Sequence changes in a minibinder designed against an Lrp/AsnC family regulator

The target was an Lrp/AsnC family transcriptional regulator from a Paracoccaceae bacterium. Its site consisted of a β-strand available for backbone pairing, an adjacent helix and nearby loops. The binder was a 65-residue minibinder.

Target sequence: MKPLDTLDRAILRALQRDASLSQRALADAVGLSQTACARRLAALQEAGVLTGSGARLSPDKVGLGMTVFVMVRTRHHSRDWLAEFRRVVLAIPNVIDFYRIAGDYDYLLKIVAEDMNAFDAVYQRLIERIELDTVTSFITMEAIADQRALPV

Starting binder sequence: MTELERMISDVLQLVARTIASGEKKIIHEYFAADEKGSYVFARVTPKVDGDILTYTVELEIKVKN

In silico complex, binder last:
């Protein structure tokens, strides 16, 4: 993989701040011609560094203001069982982050919901078809910082 | 309602729903904490003995002022 240089990083920083920048504005911001900037963008996309763009939303204002982190210890570790577990989790749109982790637990999920009742409904979908050992839910009280840019 | 009271209420509501669901296998744990270091932790452990389903509920509450 070709290493990112100073201009690549400047492009990525600018796009993380404002992905709606025109190619002209982006090129101007990083000191490149439009052609040179477009070439670097294409390379970043082809390399998979730039995976896409999207709007950032306020969770509170879209009715998803409750965040719960859920740690899961699985009872079974066979390849087929774990594949089914991952399939079930990925079918639940309220699970917006999903990690396999080391330690006493096997997975970490970030679940968003409108309120406690909605969270419980998501939680019941998670556990209804999968035999888990322990499920530990960490209810967040305040989102001090989230959705922060990557420090490129 | 105070943040501590809300944490307790939320955790106990989830405990009650776990029990009411008739969960027979999964150990459920619920945790909430504030920035002062107060917390509420609950562990619900089901046990099936023949046709009897029982639950052990462990509750740990730390209050920091």
């Amino acid at each position: 993989m070709k290493p990112l240089d100073t201009l690549d990083r400047a492009i990525l920083r600018a796009l993380q701040r404002d992905a709606s920048l025109s190619q002209r504005a982006l090129a101007d911001a990083v000191g490149l011609s439009q052609t040179a900037c477009a070439r670097r963008l294409a390379a970043l996309q082809e390399a998979g560094v730039l995976t896409g763009s999207g709007a950032r939303l306020s969770p509170d204002k879209v009715g998803l203001g409750m965040t719960v982190f859920v740690m899961v210890r699985t009872r079974h570790h066979s390849r087929d069982w774990l594949a089914e577990f991952r399939r079930v989790v990925l079918a639940i749109p309220n699970v917006i982050d999903f990690y396999r982790i080391a330690g006493d637990y096997d997975y970490l999920l970030k679940i968003v919901a409108e309120d406690m009742n909605a969270f419980d409904a998501v939680y019941q979908r998670l556990i209804e078809r999968i035999e888990l050992d322990t499920v530990t839910s960490f209810i967040t009280m305040e989102a001090i910082a989230d959705q922060r840019a990557l420090p490129v | 309602m105070t943040e501590l009271e809300r944490m307790i209420s939320d955790v106990l509501q989830l405990v009650a729903r776990t029990i009411a669901s008739g969960e027979k296998k999964i150990i459920h744990e619920y945790f909430a904490a504030d920035e002062k270091g107060s917390y509420v932790f609950a562990r619900v452990t089901p046990k099936v003995d023949g046709d009897i389903l029982t639950y052990t509920v462990e509750l740990e509450i730390k209050v920091k002022n």

Binding was never measured, and all structures and outcomes described here were computed predictions.

In the starting design, binder residues Ile27, Glu29 and Phe31, on the first strand, formed backbone hydrogen bonds along the target strand from Asp133 to Ile139. The binder's first helix lay against target Met116, Asn117, Phe119, Asp120 and Met141. Each trial was made from, and compared with, the best design up to that point, termed the working design.

Trial 1, L14F/I26A, was predicted to destabilize the complex greatly. Leu14 in the binder helix had packed against target Met116 and Phe119, and the binder's loop residue Ile26 against target Ile127, Leu132, Thr134 and Val135. The variant could not be placed reliably on the target. Crowding by the ring or loss of hydrophobic bulk in the loop could have been responsible, but the two were not separated.

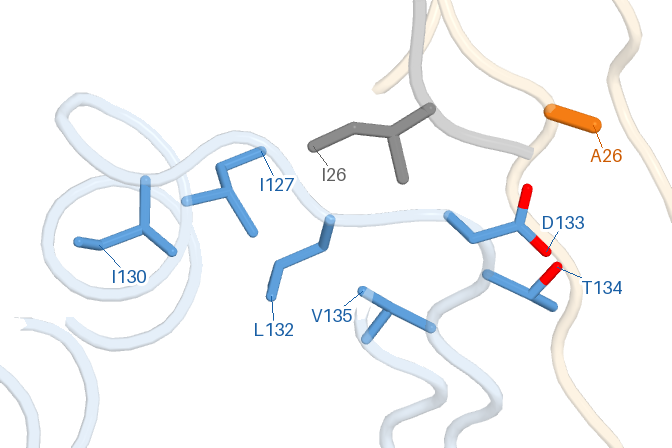
Binder change I26A overlaid on the earlier design's pose near target Ile127, Leu132 and Val135, with the old side chain gray, the new one orange and target residues blue. Dashes in these pictures mark polar contacts in a single prediction; the text goes by what most predictions agree on, which may be fewer bonds.

In trial 2, L14W/Y30N gave a predicted loss of stability. Binder Trp14 still met target Met116 but exchanged Phe119 for Tyr123. On the binder strand, Tyr30 had rested against target Ser137, whereas Asn30 only grazed that region. Either a poorly fitting tryptophan or the missing ring at position 30 may have loosened the packing.

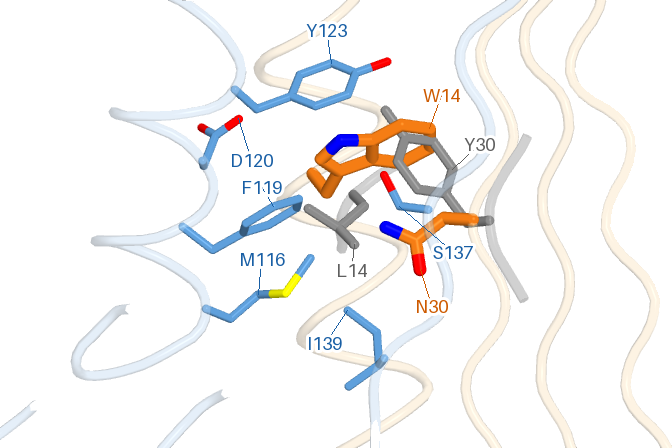
Binder changes L14W/Y30N with target Met116, Phe119, Tyr123 and Ser137.

R6Y/I27V, in trial 3, was predicted to destabilize the complex. Arg6 in the binder helix had made marginal contact with target Met141, and Tyr6 found no consistent partner. Binder Val27 preserved the backbone bonds to target Asp133 and Val135 and the packing against Thr134. These small differences did not clearly explain the result.

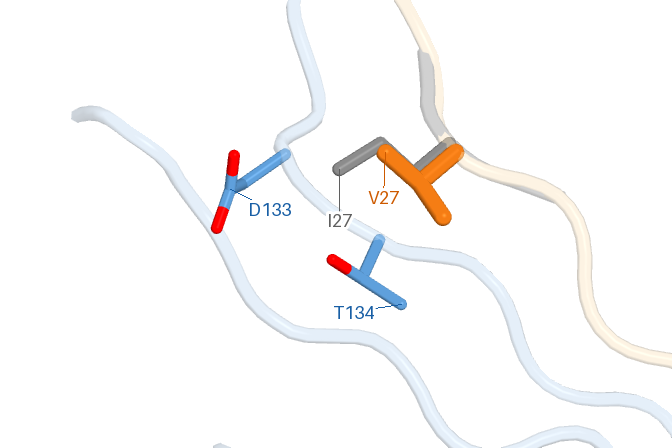
Binder change I27V beside target Asp133 and Thr134.

Trial 4 introduced E29W/F31R into the binder strand, and severe destabilization was predicted. Besides pairing through its backbone, Glu29 had hydrogen-bonded to target Tyr105 and Thr136, while Phe31 had lain against target Phe138. No dependable binding arrangement emerged for the variant. Replacing a carboxylate with a bulky ring, and a ring with a charge, plausibly mismatched this surface, although either change could have dominated.

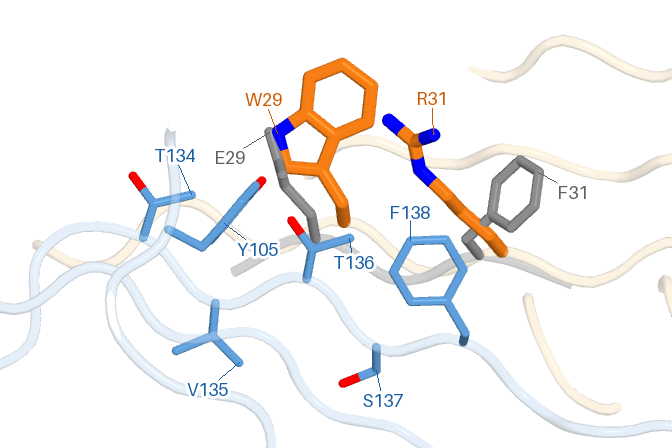
Binder changes E29W/F31R with target Tyr105, Thr136 and Phe138.

In trial 5, K25E/F31Q left predicted stability essentially unchanged. Binder loop position 25 kept its hydrogen bond to target Arg75, a backbone interaction, although the new glutamate lay near the like charge of target Glu131. Binder Gln31 maintained both strand pairing and contact with target Phe138, suggesting that a ring was not essential there. Neither change was retained.

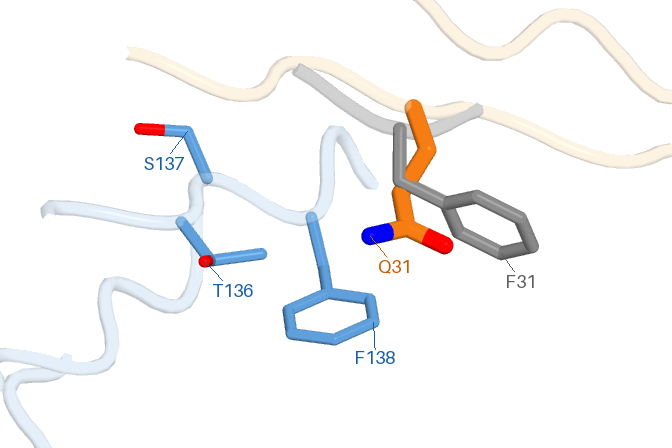
Binder change F31Q near target Thr136, Ser137 and Phe138.

F31S alone, in trial 6, was predicted to destabilize the complex. Serine kept the backbone bonds to target Ser137 and Ile139 and still touched Phe138, while binder Arg17 lost its packing against target Asn117. Since glutamine had been tolerated, serine may have been too small to cover Phe138 adequately.

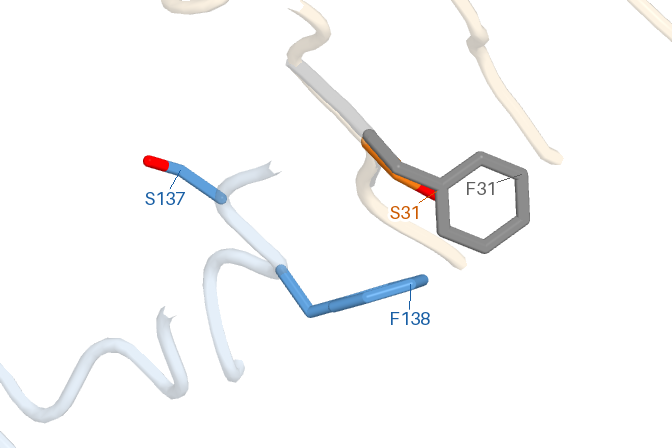
Binder change F31S beside target Ser137 and Phe138.

Trial 7 combined E3W/A33G and lowered the predicted stability. In the binder helix, Trp3 packed against target Met141, which Glu3 had only brushed. Binder strand position 33 remained at the fringe of that methionine. The contacts did not account for the loss, though glycine's flexibility generally disfavors β-strands and could have contributed.

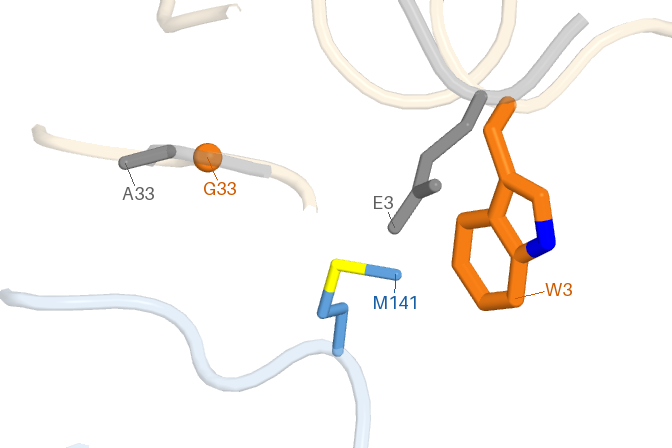
Binder changes E3W/A33G around target Met141.

For M7K/F31L, in trial 8, the prediction was a large destabilization. Binder Met7 and Phe31 had packed against target Met141 and Phe138, respectively, and the variant's position on the target was uncertain. A charged lysine would be a poor substitute in a hydrophobic contact between methionines, making the helix change a plausible cause, but its effect was not isolated.

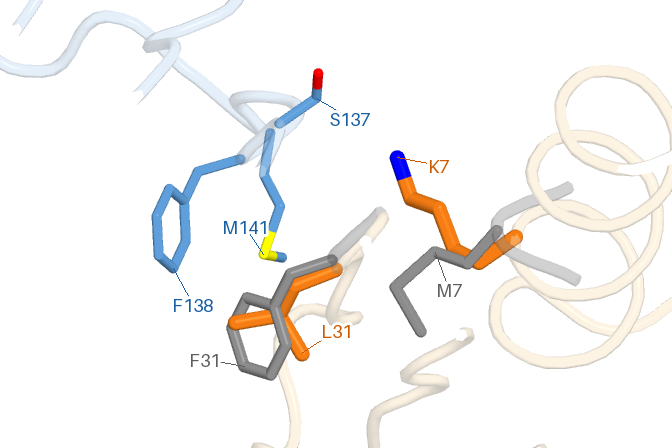
Binder changes M7K/F31L with target Ser137, Phe138 and Met141.

Trial 9, R17E/F31V, had no appreciable effect on predicted stability. Arg17 in the binder helix had formed a salt bridge with target Asp120 and a hydrogen bond with Asn117. Glu17 lost both and lay against Asp120 despite their like charges, while Val31 preserved the strand contacts. Binder Gln13 gained a hydrogen bond to target Asn117, and binder Lys25 lost its bond to target Arg75. The salt bridge thus appeared dispensable in this combination. The starting sequence remained the working design.

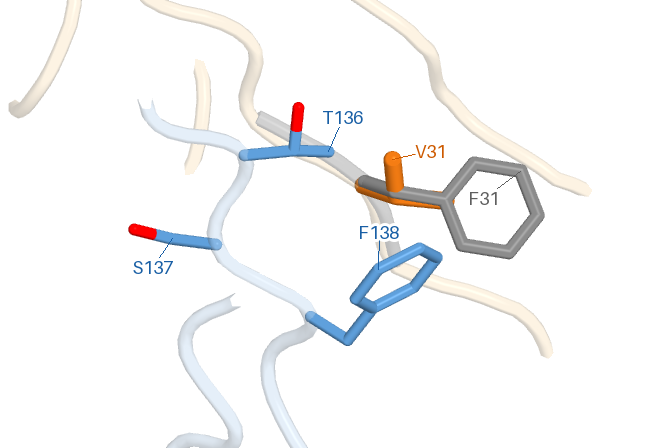
Binder change F31V near target Thr136, Ser137 and Phe138.

Trial 10, D10Y, was predicted to stabilize the complex. Asp10 in the binder helix had packed only against target Met116, whereas Tyr10 also reached Ile139 and Met141. Binder Arg6 now settled against Met141 as well. The aromatic ring probably suited these nonpolar side chains better than a short, charged carboxylate did. This single change was carried into the working design.

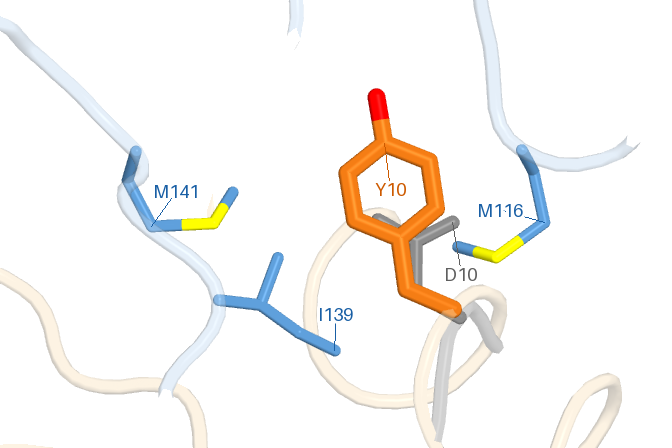
Binder change D10Y with target Met116, Ile139 and Met141.

In trial 11, R6K/Y30F produced a predicted gain in stability. Binder Lys6 made less contact with target Met141 than arginine had, and Phe30 packed against target Tyr123 and Ser137, as Tyr30 had in the working design. Binder Tyr10 additionally reached target Met66. Removing the hydroxyl at position 30 may have favored nonpolar packing, but neither change could be credited alone. Both entered the working design.

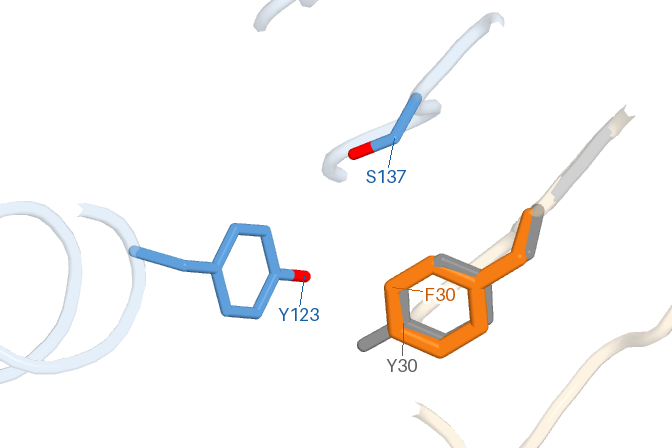
Binder change Y30F beside target Tyr123 and Ser137.

S21A/K25E, in trial 12, was predicted neither to stabilize nor to destabilize the complex and was not kept. Binder helix position 21 only skimmed target Gln124 with either side chain. Binder Glu25 again held the backbone bond to target Arg75 while approaching Glu131, consistent with charge mattering little at this loop position.

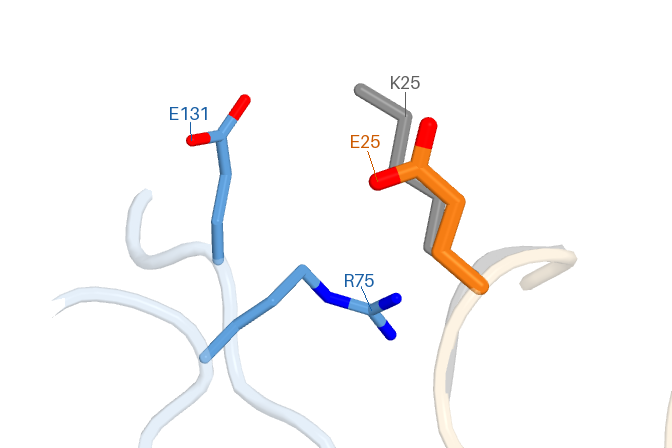
Binder change K25E with target Arg75 and Glu131.

Trial 13 introduced T18N/I26F, which was predicted to destabilize the complex. Asn18 in the binder helix lost threonine's faint contacts with target Tyr123 and Gln124. Binder Phe26 still met target Ile127, Leu132 and Val135, but touched Asp133 in place of Thr134, which binder Glu29 now contacted. Binder Tyr10 lost target Met66, and binder Lys25 lost its bond to target Arg75. The larger ring may have shifted the interface, although Asn18 could also have contributed.

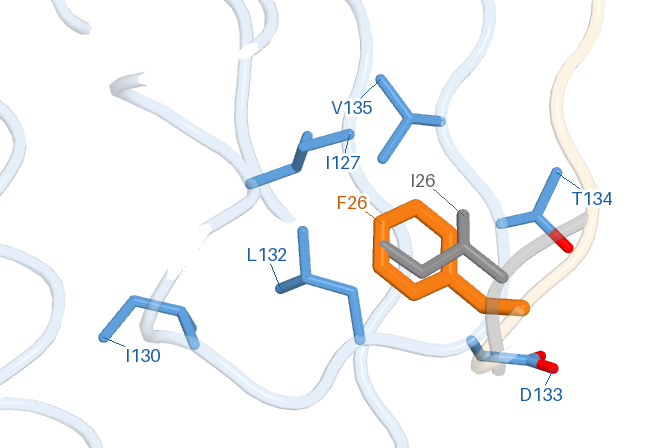
Binder change I26F among target Ile127, Leu132, Asp133, Thr134 and Val135.

With E23Q, in trial 14, predicted stability stayed about level. Glu23 in the binder loop had packed against target Ile127, and Gln23 largely gave up that contact. Binder Lys25 gained a salt bridge to target Glu131, possibly offsetting the loss. The working design was unchanged.

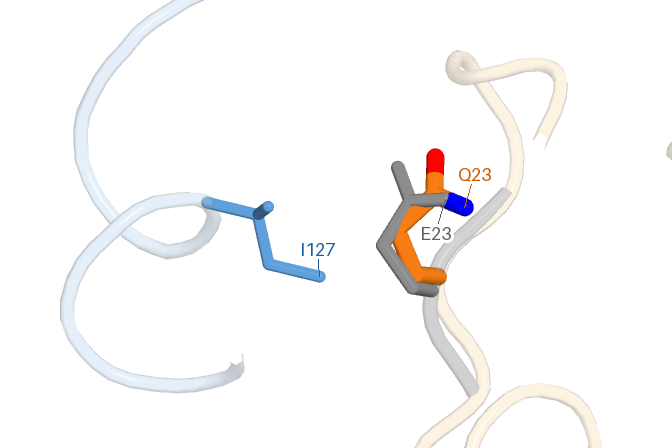
Binder change E23Q beside target Ile127.

In trial 15, S21Y/E29S destabilized the modelled complex. Binder Tyr21 gained a hydrogen bond to target Asp120 and fuller contact with Gln124. Binder Ser29 retained strand pairing but lost glutamate's hydrogen bonds to target Tyr105 and Thr136, presumably because it was too short. That loss may have outweighed the new contacts, although the tyrosine was not tested separately.

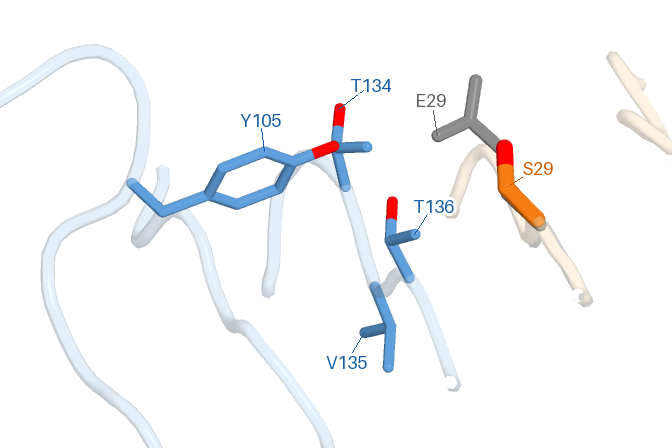
Binder change E29S with target Tyr105, Val135 and Thr136.

E3Q, in trial 16, was predicted to be neutral and was not adopted. Glutamate and glutamine both packed against target Met141, suggesting that this binder helix position did not need a negative charge.

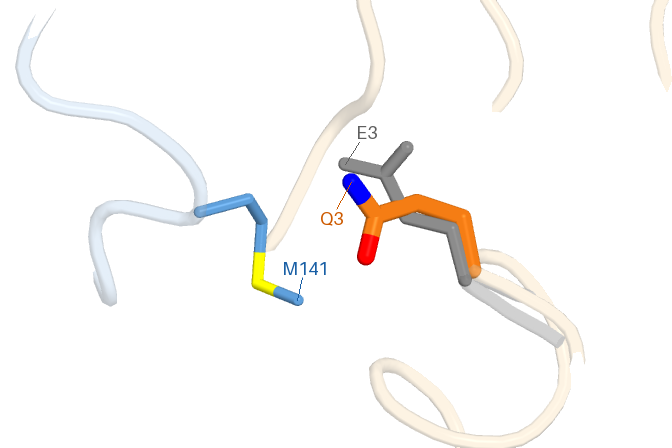
Binder change E3Q beside target Met141.

Trial 17, K6R/R17F, was predicted to stabilize the complex. Restoring binder Arg6 recovered packing against target Met141. Binder Phe17 gave up the hydrogen bond to target Asn117 and the salt bridge to Asp120, and instead lay against both residues. Surface coverage by the ring may have compensated for those polar interactions, but its contribution could not be separated from that of Arg6. Both changes were carried forward.

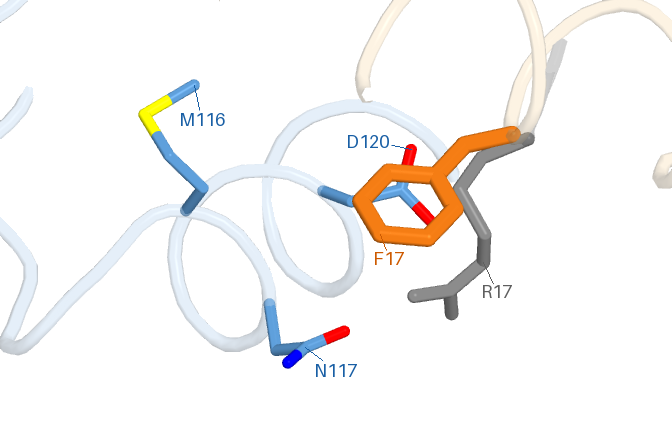
Binder change R17F with target Met116, Asn117 and Asp120.

The resulting design was the best overall, with a complex predicted to be far more stable than the starting one and a confidently modelled interface. Because position 6 had returned to arginine, its net changes were D10Y/R17F/Y30F.

Final binder sequence: MTELERMISYVLQLVAFTIASGEKKIIHEFFAADEKGSYVFARVTPKVDGDILTYTVELEIKVKN

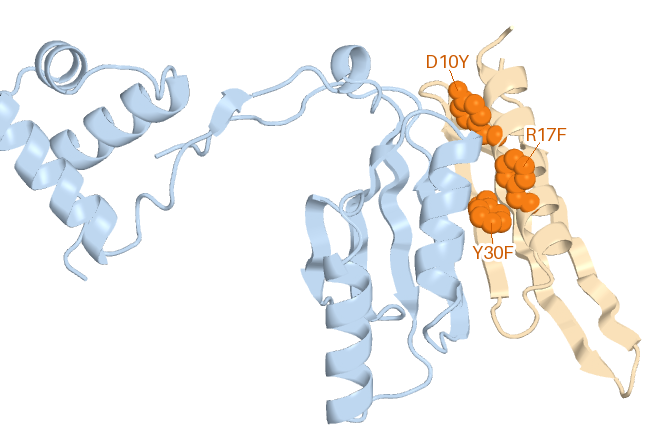
The whole final complex, with the target pale blue, the binder pale orange and the side chains of D10Y/R17F/Y30F as orange spheres.

Overall, the predictions favored a binder that paired with the target strand through positions 27, 29 and 31 and covered the neighboring hydrophobic surface. The clearest gain came from an aromatic residue at binder position 10, facing target Met116, Ile139 and Met141. Evidence from paired changes supported keeping binder Met7, Leu14 and Ile26 as nonpolar side chains of moderate size, with phenylalanine at 17 and 30 and a glutamate at 29 to reach target Tyr105 and Thr136. Binder His28 hydrogen-bonded to target Tyr123 but was never varied. Binder position 31 accommodated phenylalanine, glutamine or valine, and positions 3, 23 and 25 tolerated altered charge. The predictions disfavored serine at 31 and, less certainly, lysine at 7, large rings at 14, alanine or phenylalanine at 26, replacement of Glu29, asparagine at 30 and glycine within the strand.